Nanobody design against a Reichenbachiella luciferase family protein

The target was a luciferase family protein from Reichenbachiella sp., possibly a single domain of it: MPSTLLKISPNLRIKVLILLVFLTGVSCSSKDEPPINDGDVVEPLQYVELPVRSDAIPETTTGIPHQQIDVDLVPEVNDEMFRRVYSLPGVENRASVVAPWQALWLTEDLNIGVPDAIIGDREFAHIHADGSLHIFLEPDRALAAIEAGWAVLHPFAVQRLDGYDGFIMLYTPQSIDELNITFQLIVDGYNYVTVQRILATDYYN

The starting nanobody (VHH), numbered sequentially like the target, was: QVQLQESGGGLVQAGGSLRLSCAASGSITSGDIVGWYRQAPGKQREFVAISVLTDSEYAGSVKGRFTISRDNAKNTVYLQMNSLEPEDTAVYYCNVIIGKKLYWGQGTQVTVSA

Computed backbone of the complex, before any changes:
């Protein structure tokens, strides 16, 4: 039975998002900005609730190169991840502009609605040899992923470099169940940067 | 609009050294991301080195031989290339990321003869 109701992410003390329905008594100056800069009204992103990751959280380096320590990919899971991410509309496999890795590259026919969610040129994410990824998410969503054990801040975000607040590593999925969550987070980044509203579950097969 | 100009390329024998420079027309601060890339004929552009603040990362094929550095007072980025090999032959490009905008240089040719 598909769930059409998404939990609104709890406010973790970062920003007030535009609510579809305002209750009386919530009228302070809102700084909510829609995730788009187009003239059309776009509904705010609604995020699927994240389960807490049951696997141990990998250790990573704290600088550059930002890498997981002692994590091996599972080939069948990694192959399925590649199949899913490169079946997203307008996502091509090209060489990363910032690292010796494979990029998730947005084709020219896609709008980049959130330029701050771009790593460089049209690359919004890249996949390392060990199956981990660097990606931008909306900052509150990035925090939710970190708190649930799916991600860690990139060193640029730790250092508070301007424009890197939502820049994270997604840990290598070790099973199809984990990939379903990791892929949901990748689609969240895709929807954020392109101002699209695609469903991750449409790409499982 | 920032413009970048590389210099210092040329012909060098294997085992030799070169120092590439990249002059920027605008200010570079320590928080800006600077990098070097290279492209051999018929190949894709590949990563060589990146630097931000005190951190650096290098492609495996150049680690230990190449060193990225910068002089922010001169708005200049450097690549010191030691122990050059014929496989290092390429056009070398610098780039910078300033305020999430990516700027590229025009490139300088490095040719390493056997």
């Amino acid at each position: 039975m598909p769930s059409t109701l998404l939990k609104i992410s709890p406010n973790l003390r970062i920003k007030v998002l535009i609510l579809l329905v305002f209750l009386t008594g919530v009228s302070c100056s809102s700084k909510d900005e829609p995730p788009i800069n187009d003239g059309d009204v776009v509904e705010p992103l609604q995020y699927v609730e994240l389960p807490v990751r049951s696997d141990a959280i990998p250790e990573t380096t704290t600088g550059i190169p930002h890498q997981q320590i002692d994590v091996d990919l599972v080939p069948e899971v990694n192959d399925e991840m590649f199949r899913r991410v490169y079946s997203l509309p307008g996502v091509e496999n090209r060489a990363s502009v910032v690292a010796p890795w494979q990029a998730l590259w947005l084709t020219e026919d896609l709008n980049i609605g959130v330029p701050d969610a771009i790593i460089g040129d049209r690359e919004f994410a890249h996949i390392h040899a060990d199956g981990s990824l660097h990606i931008f998410l909306e900052p509150d969503r990035a925090l939710a992923a970190i708190e649930a054990g799916w991600a860690v801040l990139h060193p640029f975000a730790v250092q508070r470099l301007d424009g890197y607040d939502g820049f994270i590593m997604l840990y290598t999925p070790q099973s199809i169940d984990e990939l379903n969550i990791t892929f949901q987070l990748i689609v969240d980044g895709y929807n954020y940067v392109t101002v699209q509203r695609i469903l991750a579950t449409d790409y499982y097969n | 609009q920032v413009q970048l100009q590389e210099s210092g390329g040329g012909l060098v024998q294997a085992g030799g050294s070169l120092r590439l420079s990249c002059a920027a027309s605008g200010s570079i601060t320590s928080g800006d991301i600077v990098g070097w890339y290279r492209q051999a004929p018929g190949k894709q552009r590949e990563f060589v080195a990146i630097s931000v603040l005190t951190d650096s990362e290098y492609a495996g094929s150049v680690k230990g031989r190449f060193t990225i550095s910068r002089d922010n007072a001169k708005n200049t980025v450097y690549l010191q290339m030691n122990s050059l090999e014929p496989e290092d032959t390429a056009v070398y490009y610098c780039n910078v990321i300033i305020g999430k905008k990516l700027y590229w240089g025009q490139g300088t040719q490095v040719t390493v003869s056997a």

All structures and effects described here are computational predictions, and none was tested experimentally.

The first variant, p.Leu102Glu in CDR3, was predicted to weaken binding greatly. Leu102 had only grazed target Gly120 and Asp121, yet with glutamate the nanobody could not be placed reliably. A carboxylate may have been repelled by Asp121. The starting design remained the incumbent.

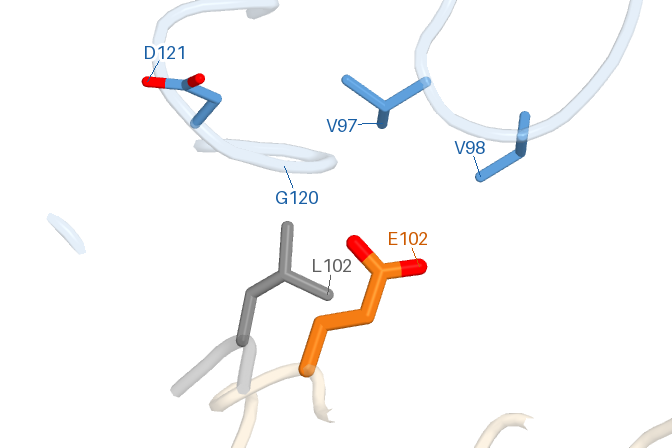
The p.Leu102Glu substitution near target Val97, Val98, Gly120 and Asp121, with the old side chain gray, the new one orange and target residues blue. Only one of the repeated predictions is pictured each time, with dashes for its possible hydrogen bonds; some don't hold up in repeat predictions, and the text doesn't count them.

In CDR1, p.Gly31Lys was predicted to be beneficial and became the incumbent. Glycine had scarcely reached target Leu161, whereas lysine lay against it, perhaps gaining nonpolar contact through its long aliphatic stem. Binder Ile33 lost its contact with target Tyr164.

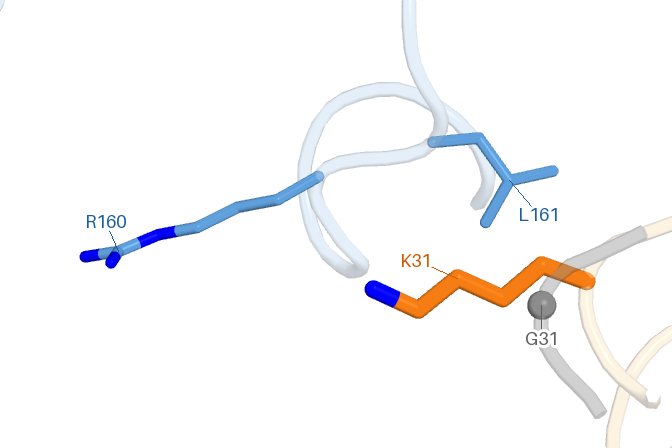
The p.Gly31Lys substitution beside target Arg160 and Leu161.

The CDR3 substitution p.Ile97Leu gave a poorer predicted binder and was dropped. The side chain exchanged target Ile119 for Val98, and the pose shifted. Binder Val52 gained contact with target Ile64, but binder Leu53 left target Gln159 and binder Glu57 left Ile64. The cost may have lain in how this CDR2 fitted the new pose.

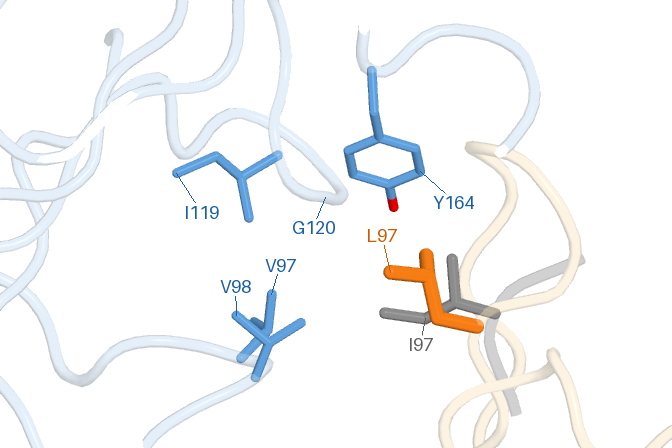
The p.Ile97Leu substitution among target Val97, Val98, Ile119 and Tyr164.

Combining p.Lys100Phe and p.Leu102His in CDR3 was predicted to be strongly deleterious, and neither was kept. Lys100 had hydrogen-bonded to the backbone of target Asp116, Ile118 and Gly163, made a main-chain bond with Gly120, and rested against Phe136 and Tyr164. Leu102 had covered target Val97 and Gly120. The variant had no dependable binding mode. Phenylalanine cannot donate side-chain hydrogen bonds and histidine is more polar than leucine, so either could have been responsible.

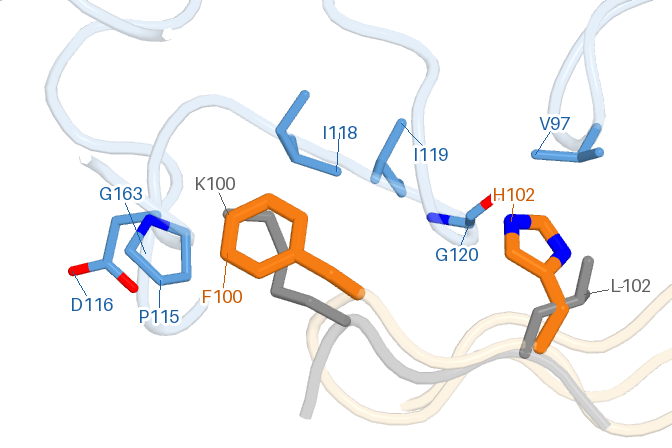
The p.Lys100Phe and p.Leu102His variant laid onto the earlier pose, near target Val97, Asp116, Ile118, Gly120 and Gly163.

Another CDR3 pair, p.Asn95Met with p.Lys100His, yielded a much poorer predicted binder and was discarded. Met95 lost asparagine's light contact with target Val97. His100 stayed against target Phe136 and Tyr164 and bonded to the backbone of Asp116, Asp162 and Gly163, but the bonds to Ile118 and Gly120 disappeared. A shorter, mostly neutral ring may have replaced lysine poorly, although the two effects were not separated.

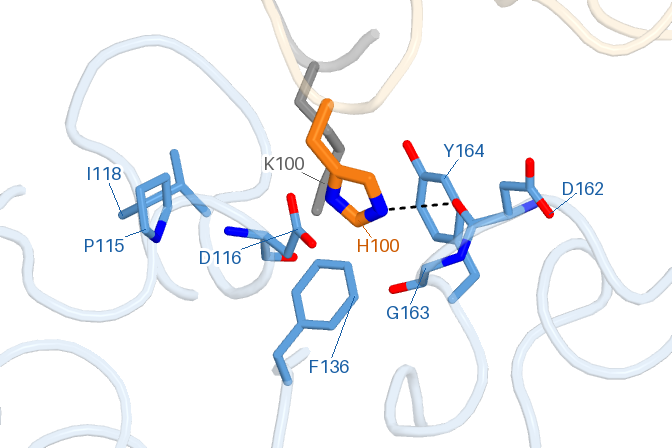
The p.Lys100His substitution among target Asp116, Ile118, Phe136, Asp162, Gly163 and Tyr164.

Reversing a CDR3 charge with p.Lys101Glu was predicted to weaken binding, so the incumbent stood. Neither side chain touched the target consistently, and the contacts offered no explanation.

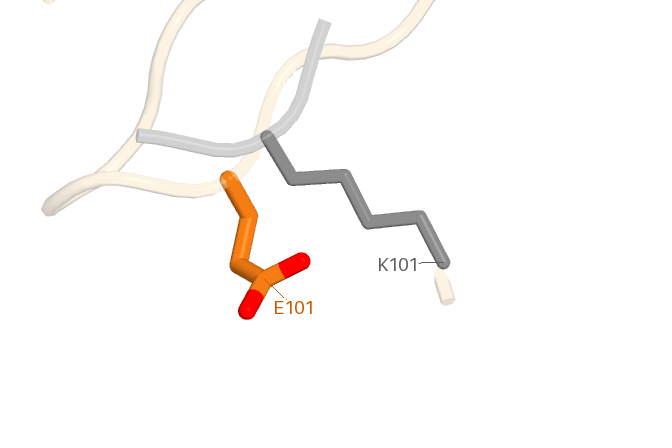
The p.Lys101Glu substitution, with no target residue close enough to draw.

On its own, p.Lys100Ser was predicted to be highly deleterious and was rejected. The well-anchored lysine gave way to a complex with no reliable pose. Serine was probably too short to reach the target's backbone carbonyls or cover Phe136 and Tyr164, and it lacked the positive charge that suits such carbonyls.

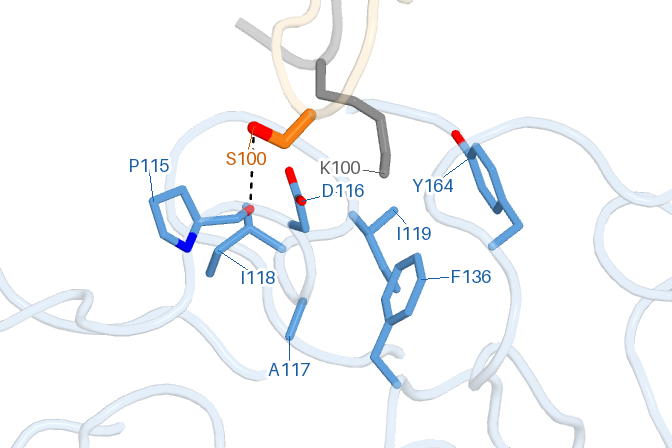
The p.Lys100Ser substitution near target Asp116, Ile118, Phe136 and Tyr164.

Pairing p.Leu53Asn in CDR2 with p.Ile97Leu produced a better predicted binder, and both entered the incumbent. Leu97 again moved from target Ile119 to Val98 as the pose shifted. Asn53 replaced leucine's contact with target Gln159 with a hydrogen bond to the Ile64 backbone. Binder Ile50, Val52 and Asp55 gained contacts with target Ala99, Ile64 and Pro65, respectively, while Val52 left target Phe156 and binder Glu57 left Ile64 and Pro65. Since Leu97 alone had fared worse, Asn53 made the difference in that background, plausibly by securing CDR2 in the shifted pose.

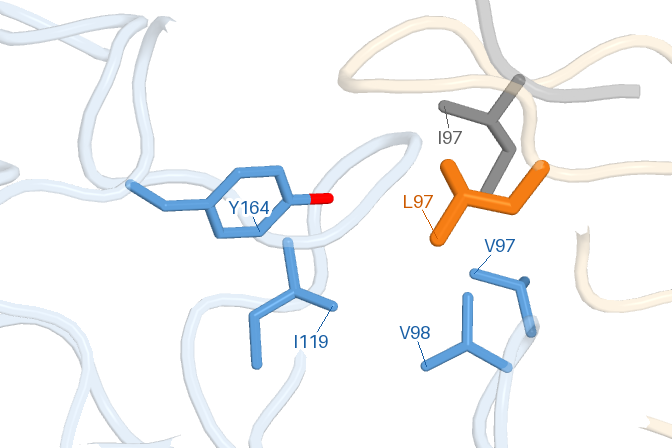
The p.Ile97Leu substitution beside target Val97, Val98, Ile119 and Tyr164.

Together, p.Ile33Tyr in CDR1 and p.Lys100Arg were predicted to weaken binding sharply, and were not retained. Ile33 had brushed target Val98, whereas tyrosine leaned on Phe156. Arginine preserved the bonds to the backbone of target Asp116 and Ile118, added one to Gly163, and stayed against Phe136 and Tyr164, though it no longer nestled against Asp116 or Gly163. These contacts did not account for so large a loss, and either bulkier residue could have caused it.

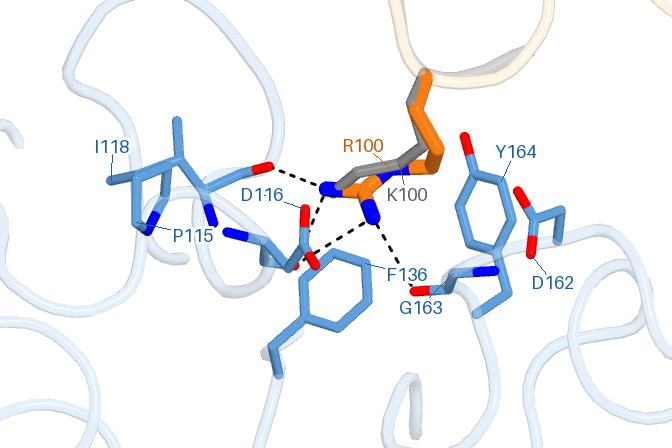
The p.Lys100Arg substitution among target Asp116, Ile118, Phe136, Gly163 and Tyr164.

The CDR2 variant with p.Asn53Leu and p.Ser56Thr was a far poorer predicted binder, leaving the incumbent unchanged. Leu53 could not make asparagine's bond to target Ile64 and only skimmed Gln159 and Leu161. Thr56 lightly met Ile64, where serine had made no lasting contact. The pose shifted, returning binder Val52 to target Phe156 but breaking the bond from framework Tyr37 to the target Ser96 backbone and the contacts of binder Ile50 and Asp55 with target Ala99 and Pro65. This fitted an anchoring role for Asn53, though threonine may have contributed.

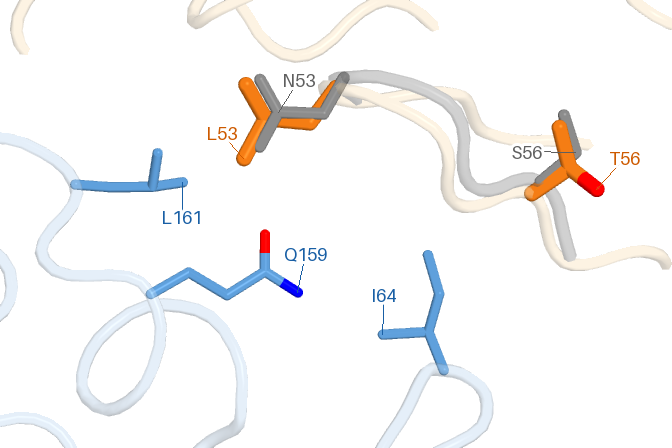
The p.Asn53Leu and p.Ser56Thr substitutions near target Ile64, Gln159 and Leu161, with the old binder laid onto the new pose.

Introducing p.Lys31Ser and p.Leu97Met was predicted to be strongly deleterious, and both were dropped. Lys31 by then only grazed target Phe156 and Leu161, and serine grazed just Leu161. Methionine traded leucine's firm contact with target Val98 for glancing ones with Val98, Ile119, Gly120 and Tyr164. The same Tyr37, Ile50 and Asp55 interactions were lost as in the previous variant, despite gains elsewhere, including a bond from binder Asn53 to target Gln159. Flexible methionine may have seated CDR3 less well, but it was not tried alone.

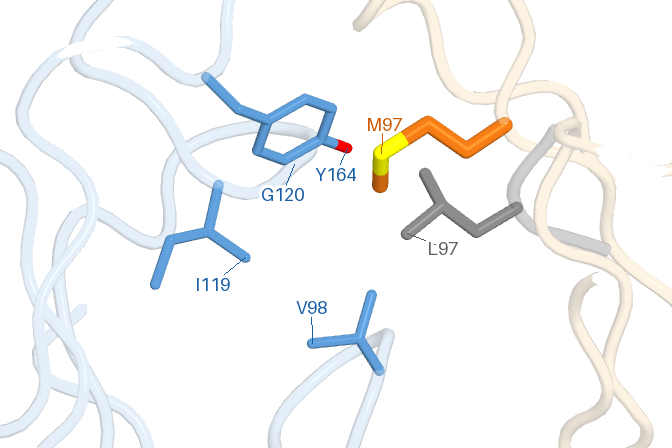
The p.Leu97Met substitution among target Val98, Ile119, Gly120 and Tyr164.

With p.Leu102Ile, binding was predicted to weaken, so leucine stayed. Isoleucine kept the contacts with target Val97 and Gly120 and added Asp121, while binder Lys100 gained a bond to the target Gly163 backbone. The contacts did not explain the loss, though β-branching may have suited the site less well.

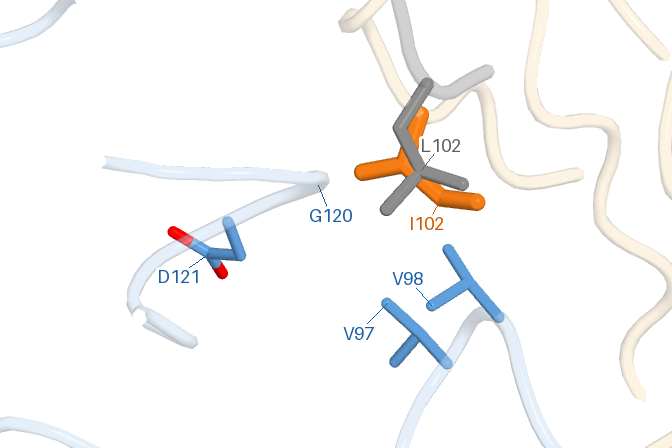
The p.Leu102Ile substitution beside target Val97, Val98, Gly120 and Asp121.

Applied to the current incumbent, p.Lys101Glu was predicted to strengthen binding and was adopted. Again, neither residue made lasting contact with the target. The opposite result earlier suggested an indirect effect that depended on the background, which now included Asn53 and Leu97.

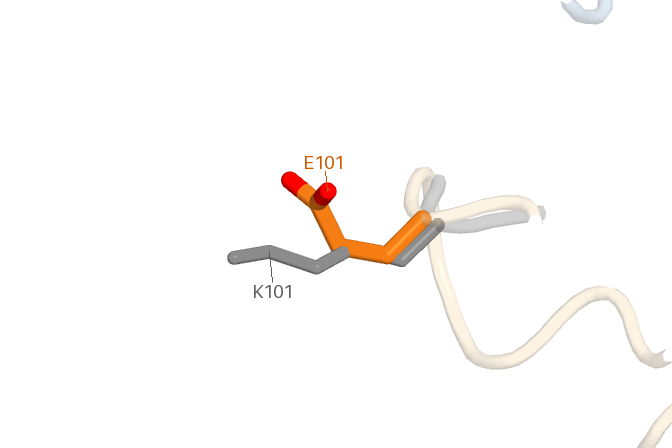
The p.Lys101Glu substitution, with no target residue within drawing range.

The variant carrying p.Lys31Gly and, in CDR2, p.Glu57Tyr was a better predicted binder and became the incumbent. Glycine gave up lysine's faint contacts with target Phe156 and Gln159. Tyr57 kept glutamate's hydrogen bond to target Gln67 and its contact with Pro100, and also reached Pro65. Binder Ile33 left target Phe156, and Tyr37 lost a bond to the target Val98 backbone. Aromatic rings sit well against prolines, making tyrosine a plausible source of the gain, but neither substitution was isolated.

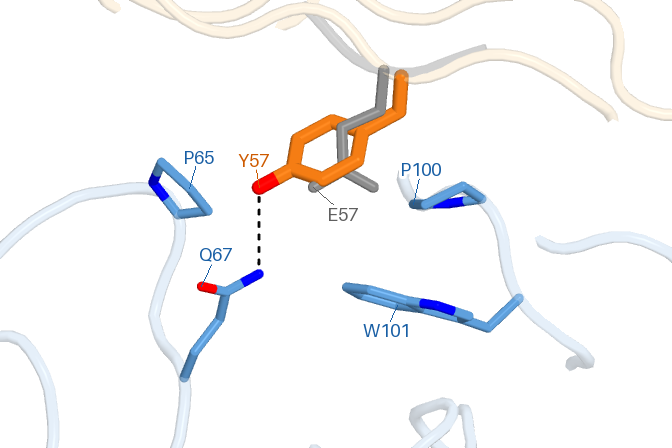
The p.Glu57Tyr substitution beside target Pro65, Gln67, Pro100 and Trp101.

Making p.Ile50Tyr in CDR2 along with p.Gly99Ala in CDR3 was predicted to weaken binding severely, and neither was kept. Ile50 had spanned target Val98, Ala99 and Pro100, and tyrosine lost Val98. Ala99 in the binder lacked glycine's backbone hydrogen bond to target Tyr164, and binder Lys100 no longer lay against target Asp116. Either the larger ring or the loss of glycine's flexibility could have disturbed the fit.

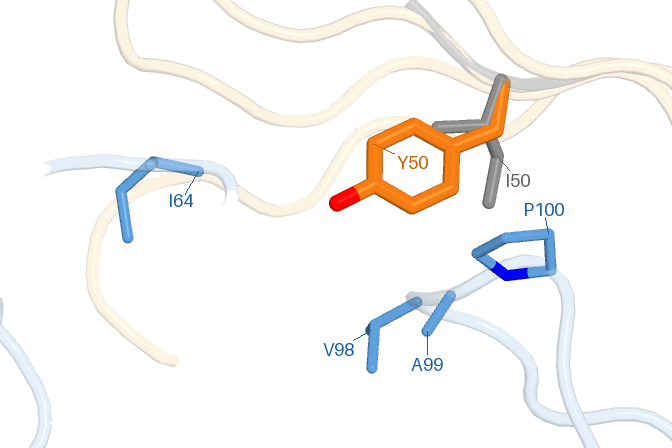
The p.Ile50Tyr substitution near target Ile64, Val98, Ala99 and Pro100.

The p.Leu97Phe substitution was predicted to be roughly neutral, and the incumbent was retained. Phenylalanine met target Val98 as leucine had, while binder Lys100 lost its close fit against target Asp116. The site apparently accepted a larger hydrophobic group without benefiting from it.

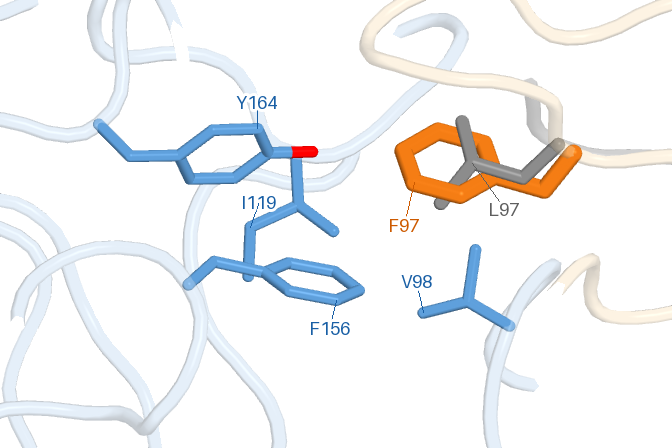
The p.Leu97Phe substitution among target Val98, Ile119, Phe156 and Tyr164.

The best design carried p.Leu53Asn, p.Glu57Tyr, p.Ile97Leu and p.Lys101Glu, with position 31 back at glycine. It was a far better predicted binder than the start, with a confidently modelled interface. Its sequence was: QVQLQESGGGLVQAGGSLRLSCAASGSITSGDIVGWYRQAPGKQREFVAISVNTDSYYAGSVKGRFTISRDNAKNTVYLQMNSLEPEDTAVYYCNVLIGKELYWGQGTQVTVSA

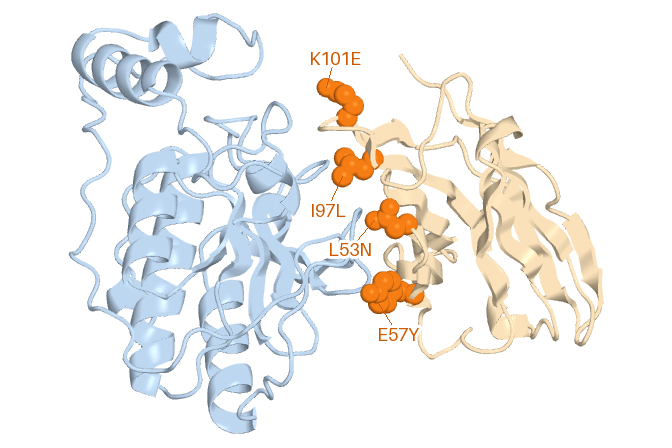
The final complex, with the target pale blue, the binder pale orange and side chains that differ from the start as orange spheres.

Overall, the predictions favored a binder that covered the target's loop from Ser96 to Pro100 with nonpolar groups and hydrogen-bonded to its backbone. Binder Tyr37, Phe47, Ile50, Asn95, Leu97, Leu102 and Trp104 did this work, although Tyr37, Phe47 and Trp104 were never varied. Position 97 suited leucine or phenylalanine once Asn53 was present. At target Ile64, Pro65 and Gln67, the favored CDR2 offered a small hydrogen-bonding amide at 53 and tyrosine at 57. CDR3 did best with Gly99 bonding to target Tyr164 and with Lys100 reaching the Asp116 and Ile118 backbone beside Phe136 and Tyr164.

The predictions argued against replacing Lys100, since every variant that did so fared far worse, although only serine was tried alone. They also disfavored an acidic or β-branched residue at binder position 102 and, less certainly, leucine at 53 alongside Leu97, methionine at 95 or 97, tyrosine at 33 or 50, and alanine at 99. Preferences at binder positions 31 and 101 appeared to depend on the rest of the design.